Interviewer: Which surface of the target does the binder cover?

Designer: The target is 5-carboxymethyl-2-hydroxymuconate isomerase from Pseudomonadota, and the binder, an antibody Fv, covers a helical stretch near its N-terminus plus neighbouring loops. Every structure and binding effect here is predicted rather than measured.

Interviewer: The target sequence is MPHCVIECPAELAQAPQIMPLMQAVHQAAVASGLFETPDIKVRVLPSAHYLVGGQPDAFVHVTTHILAGRSEQQKKQLADAVARAACAQLPQVAMITSEVRDIQREAYSNRRQAMAG

The starting antibody, numbered sequentially along each chain, is VH: EVKLVESGGGLVKPGGSLKLSCTASGISSRYSAMSWVRQIPEKRLEWVASIILGFIILYPDSVKGRFTISRDNVRNILYLQMSSLRSEDTALYYCARGLSLDYWGQGTLVTVSS VL: DIVMTQAAFSNPVTLGTSASISCRSTKSVVNMLGNIQLYWYLQKPGQSPQLLIYQLSNRASGVPDRFSSSGSGTDFTLRISRVEAEDVGVYYCAQGIGLMWTFGGGTKLEIK

Quick question: does heavy-chain p.Arg30Ala + p.Ile56Val improve binding?

Designer: No, predicted binding stays about the same. In CDR-H1, position 30 gives up a salt bridge to target Asp57. In CDR-H2, the shorter valine loses target Leu12 but keeps Ala15 and Gln17. Neither lost contact seems essential, and the parent sequence stays.

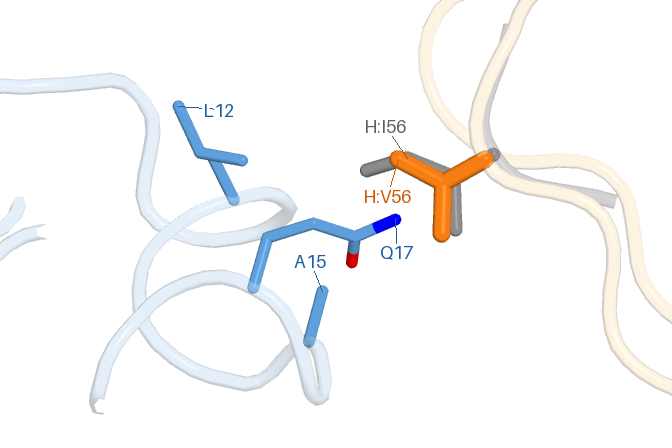
Heavy-chain p.Ile56Val beside target Leu12, Ala15 and Gln17, with the old side chain gray, the new one orange and target residues blue. Each close-up shows one of several predicted models, with close polar atoms joined by dashes; only those that persist from model to model count as bonds in the text.

Interviewer: After light-chain p.Leu99Tyr, does binding go down?

Designer: No, it is predicted to stay level. This CDR-L3 tyrosine keeps leucine's contacts with target Gln14 and Ala15, and also meets Glu11, hydrogen-bonding to its backbone. Light-chain Asn31 gains a hydrogen bond to target Gln14. Those additions bring no evident benefit, so leucine remains.

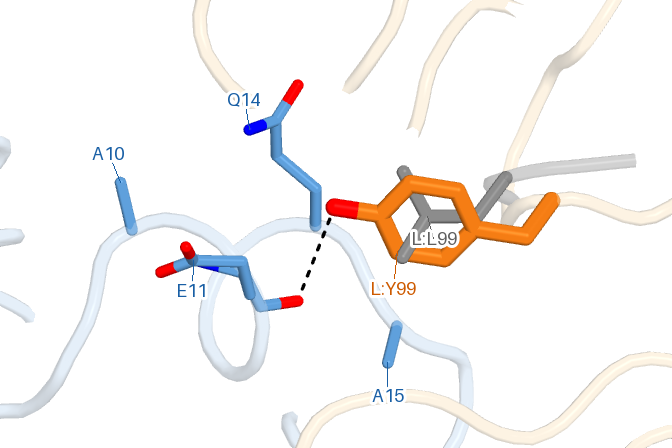
Light-chain p.Leu99Tyr near target Glu11, Gln14 and Ala15.

Interviewer: Does heavy-chain p.Arg30Tyr + p.Phe55Leu strengthen binding?

Designer: No, modelled binding gets weaker. Position 30 trades its salt bridge for contact with target Pro56. In CDR-H2, Leu55 still meets target Gln92 and Val93, but may cover them less well than a broad aromatic ring. Either substitution could be responsible, and neither is kept.

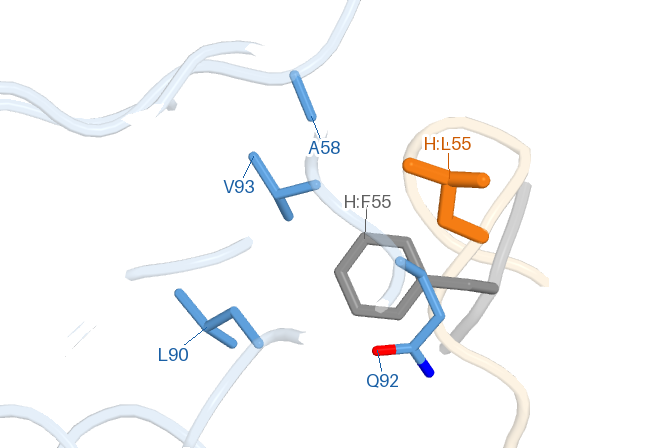
Heavy-chain p.Phe55Leu near target Leu90, Gln92 and Val93.

Interviewer: How would binding shift with heavy-chain p.Ser32Gly?

Designer: It is predicted to strengthen, and this mutant becomes the parent sequence. The CDR-H1 serine hydrogen-bonds to target Glu11, whereas glycine only grazes it, and heavy-chain Ile56 also loses target Leu12. The contacts don't explain the gain; perhaps glycine relieves crowding or permits a better loop shape.

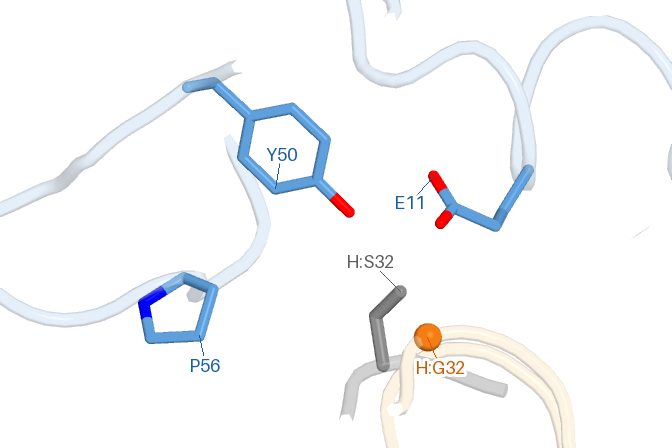
Heavy-chain p.Ser32Gly with target Glu11, Tyr50 and Pro56.

Interviewer: Assuming heavy-chain p.Gly32Lys + p.Leu99Tyr were built, would it beat the parent sequence?

Designer: Probably not; it is predicted to fall far short. Lys32 finds no lasting partner, even with acidic target Glu11 nearby. In CDR-H3, Leu99 lies against target Ala10, Glu11 and Gln14, while tyrosine retains only Glu11, albeit with a hydrogen bond. Extra bulk may fit poorly at either position. Both substitutions are dropped.

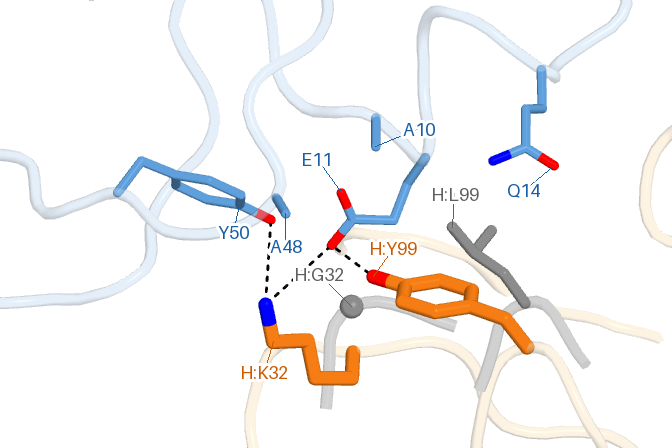
Heavy-chain p.Gly32Lys + p.Leu99Tyr around target Ala10, Glu11 and Gln14.

Interviewer: Does heavy-chain p.Arg30Thr make it bind better?

Designer: No, computed binding is about the same. In this parent sequence, Arg30 hydrogen-bonds to the backbone of target Ala48, and threonine makes no consistent contact. An arginine that switches partners and can be replaced without evident cost probably contributes little. The parent sequence is unchanged.

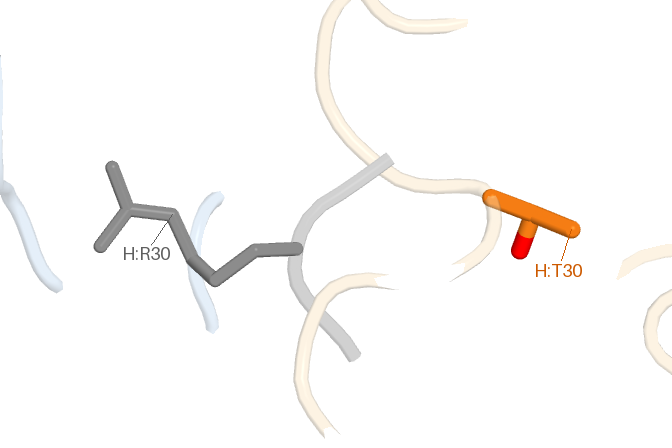
Heavy-chain p.Arg30Thr, with the old binder laid onto the new pose and no target residue close enough to draw.

Interviewer: With heavy-chain p.Ser29Phe + light-chain p.Leu99Tyr, does binding drop?

Designer: Yes, in the prediction it does, so neither is kept. Ser29 in CDR-H1 brushes target Pro56, while phenylalanine finds no stable contact. The light-chain tyrosine repeats its earlier interactions. CDR-H2 contacts also reshuffle, with heavy-chain Leu53 losing target Leu12 and Ala58 and Phe55 gaining them. Since the tyrosine alone looks neutral, Phe29 is the likelier cause, though that comparison uses an earlier parent sequence.

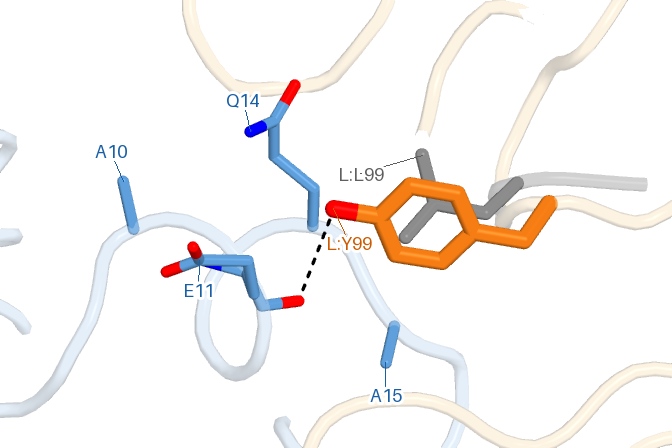
Light-chain p.Leu99Tyr, from the double mutant, near target Glu11, Gln14 and Ala15.

Interviewer: Does heavy-chain p.Ile52Val + light-chain p.Leu33Tyr strengthen binding?

Designer: Yes, predicted binding strengthens, and both enter the parent sequence. Val52 in CDR-H2 rests against target Glu11, as isoleucine does. In CDR-L1, leucine touches only target Ala13, while tyrosine adds a hydrogen bond to that residue's backbone and reaches Val44. Neighbouring light-chain Met32 picks up target Met22. A ring tipped with a hydroxyl plausibly suits this mix of nonpolar side chains and exposed backbone, but valine may contribute too.

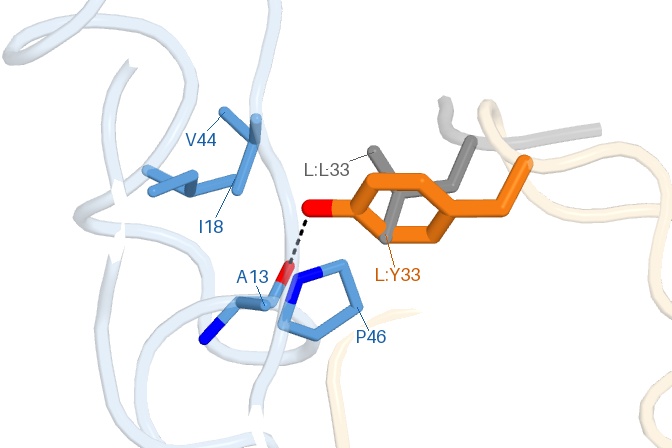
Light-chain p.Leu33Tyr among target Ala13, Ile18, Val44 and Pro46.

Interviewer: What would happen to binding with light-chain p.Leu99Asp?

Designer: It is expected to weaken, so leucine stays. Aspartate keeps target Gln14 but loses Ala15. Leucine and tyrosine both cover those two residues, suggesting that this position needs a sizeable nonpolar surface. A negative charge near target Glu11 may also be unwelcome.

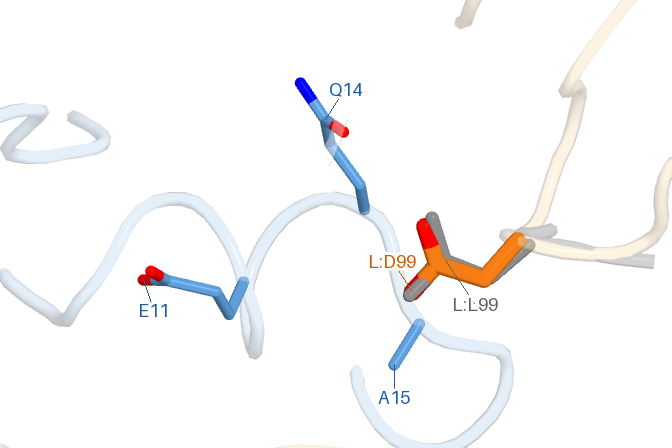
Light-chain p.Leu99Asp near target Glu11, Gln14 and Ala15.

Interviewer: Would heavy-chain p.Gly32Ser + light-chain p.Tyr33Leu outdo the parent sequence?

Designer: No, it is predicted to be far worse, and is set aside. Where glycine skims target Glu11, the restored serine makes no steady contact. Leucine keeps target Ala13 but forfeits the backbone hydrogen bond and Val44. Serine already compares poorly with glycine on its own, so the tyrosine's loss cannot take all the blame.

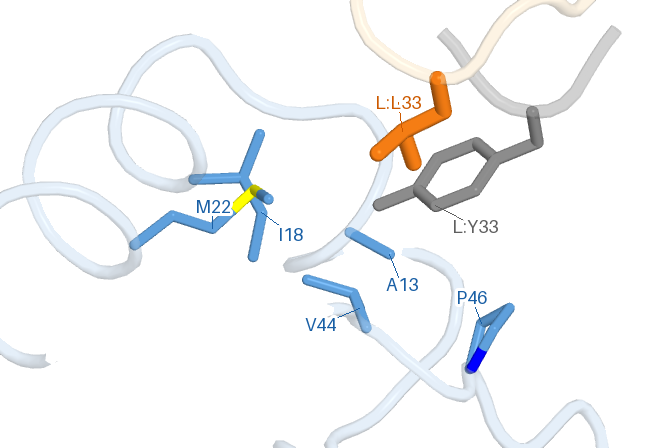
Light-chain p.Tyr33Leu among target Ala13, Val44 and Pro46.

Interviewer: Does heavy-chain p.Tyr31Phe + light-chain p.Gly98Trp give better binding?

Designer: Yes, modelled binding goes up, and this mutant becomes the parent sequence. In CDR-H1, phenylalanine gives up tyrosine's hydrogen bond to target Gln55 but lies along Gln55, Pro56 and Asp57. In CDR-L3, glycine hardly reaches target Gln14, Ala15 and Pro16, whereas tryptophan covers them along with Ile18 and Met19. Burying that largely hydrophobic patch is a plausible reason, although the two substitutions aren't separated.

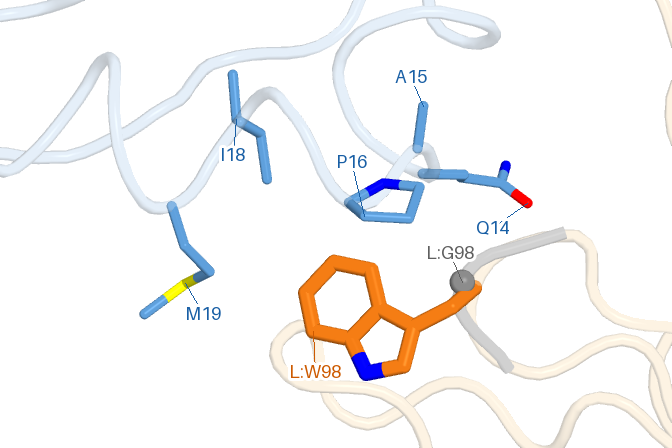
Light-chain p.Gly98Trp against target Gln14, Ala15, Pro16, Ile18 and Met19.

Interviewer: After heavy-chain p.Phe31Tyr + light-chain p.Trp98Glu, does binding fall?

Designer: Yes, it is predicted to fall, and both are dropped. Tyrosine keeps target Pro56 and Asp57 without regaining its hydrogen bond to Gln55. Glutamate holds only Pro16 of the tryptophan's patch. A charged side chain is probably a poor cover for that surface, though the tyrosine may share the cost.

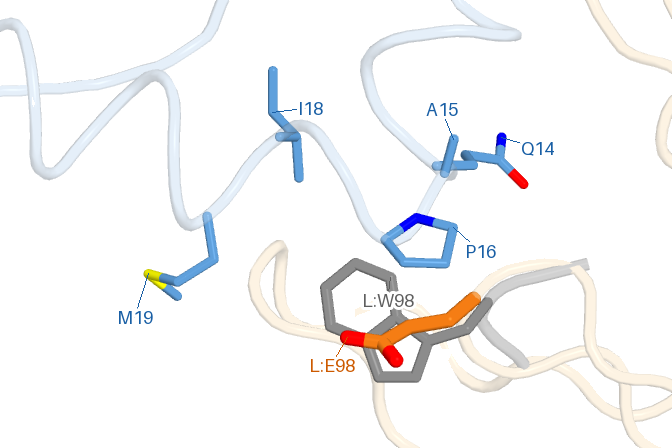
Light-chain p.Trp98Glu beside target Pro16, Ile18 and Met19.

Interviewer: Is binding stronger with heavy-chain p.Phe31Leu + p.Gly54Ser?

Designer: No, computed binding gets weaker, so the parent sequence stands. Leucine loses the ring's contacts with target Gln55, Pro56 and Asp57. Position 54 in CDR-H2 has no regular partner either way, and heavy-chain Arg30 recovers its hydrogen bond to the target Ala48 backbone. The missing ring may explain the decline, but serine could also disturb its own loop.

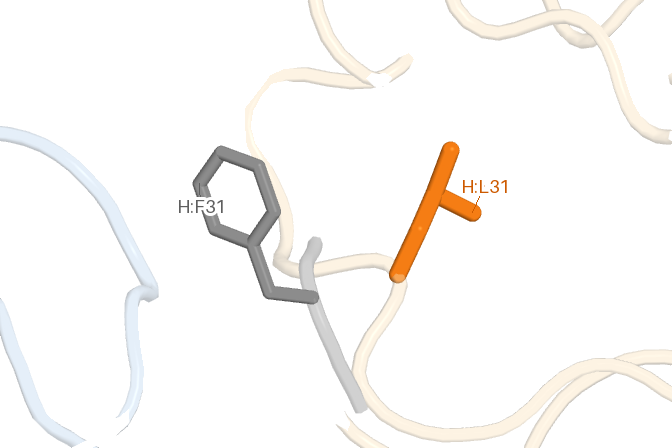
Heavy-chain p.Phe31Leu, with the old binder laid onto the new pose and no target residue near enough to draw.

Interviewer: How would binding respond to heavy-chain p.Arg30Leu + p.Val52Ser?

Designer: It is predicted to weaken sharply, so neither is retained. Position 30 has no persistent contact before or after. Serine still touches target Glu11, while heavy-chain Leu99 loses target Gln14 and Ile56 regains Leu12. These small shifts hardly explain the drop. Because position 30 tolerates threonine, I suspect that position 52 needs a branched nonpolar side chain to support the surrounding loops.

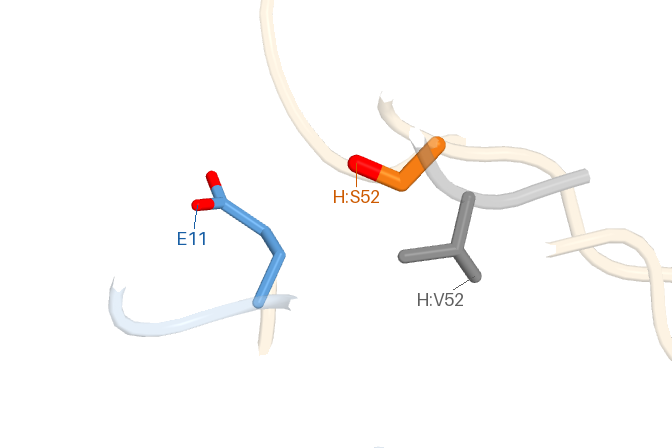
Heavy-chain p.Val52Ser beside target Glu11.

Interviewer: If heavy-chain p.Leu99Lys + light-chain p.Tyr33Gln were built, would it beat the parent sequence?

Designer: Probably not; predicted binding is far weaker. Lysine loses target Ala10 and Gln14 and scarcely meets Glu11, despite their opposite charges. Glutamine keeps target Pro46 but loses Val44 and Ala13, including the backbone hydrogen bond. Heavy-chain Leu53 and light-chain Met32 shed contacts too. Both substitutions put polar groups in place of close-fitting surfaces, and either could be costly. Neither is kept.

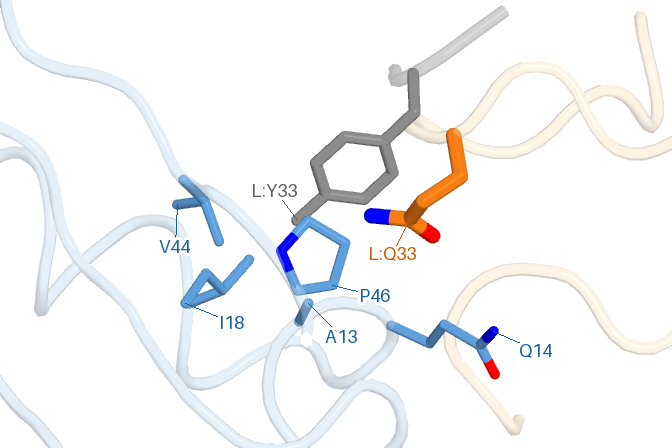
Light-chain p.Tyr33Gln among target Ala13, Val44 and Pro46.

Interviewer: Which design comes out best overall?

Designer: The one combining heavy-chain p.Tyr31Phe + p.Ser32Gly + p.Ile52Val with light-chain p.Leu33Tyr + p.Gly98Trp. It is predicted to bind far better than the starting antibody, with a confidently modelled interface. Its sequence is VH: EVKLVESGGGLVKPGGSLKLSCTASGISSRFGAMSWVRQIPEKRLEWVASIVLGFIILYPDSVKGRFTISRDNVRNILYLQMSSLRSEDTALYYCARGLSLDYWGQGTLVTVSS VL: DIVMTQAAFSNPVTLGTSASISCRSTKSVVNMYGNIQLYWYLQKPGQSPQLLIYQLSNRASGVPDRFSSSGSGTDFTLRISRVEAEDVGVYYCAQGIWLMWTFGGGTKLEIK

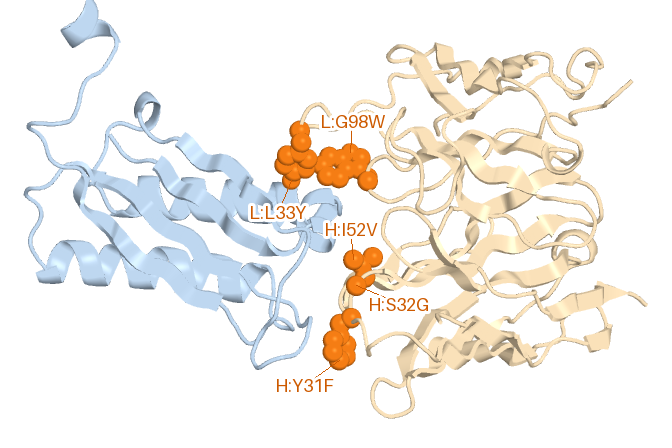
The whole final complex, with the target pale blue, the binder pale orange and side chains that differ from the start as orange spheres.

Interviewer: What does this target want from a binder?

Designer: The predictions favor nonpolar and aromatic coverage of the target from Pro9 to Met22 and of the adjoining loops. On the light chain, that means Trp98 over the helical patch, leucine or tyrosine at 99, and Tyr33 reaching the target Ala13 backbone, with Met32 alongside.

On the heavy chain, they favor Phe31 against target Gln55 to Asp57, glycine at 32, a branched nonpolar residue at 52, Phe55 near target Gln92 and Val93, and Leu99 against target Ala10, Glu11 and Gln14. Heavy-chain Leu53, Ile56 and Leu58 complete the modelled surface, while position 30 seems to matter little. Several of these preferences rest on paired substitutions, so they remain inferences.

The predictions argue against charges at light-chain 98 and 99 or heavy-chain 99, bulk at heavy-chain 29 and 32, and polar replacements for heavy-chain Val52 or light-chain Tyr33. An extra hydrogen bond is no guarantee of better predicted binding here; a close fit appears to count for more.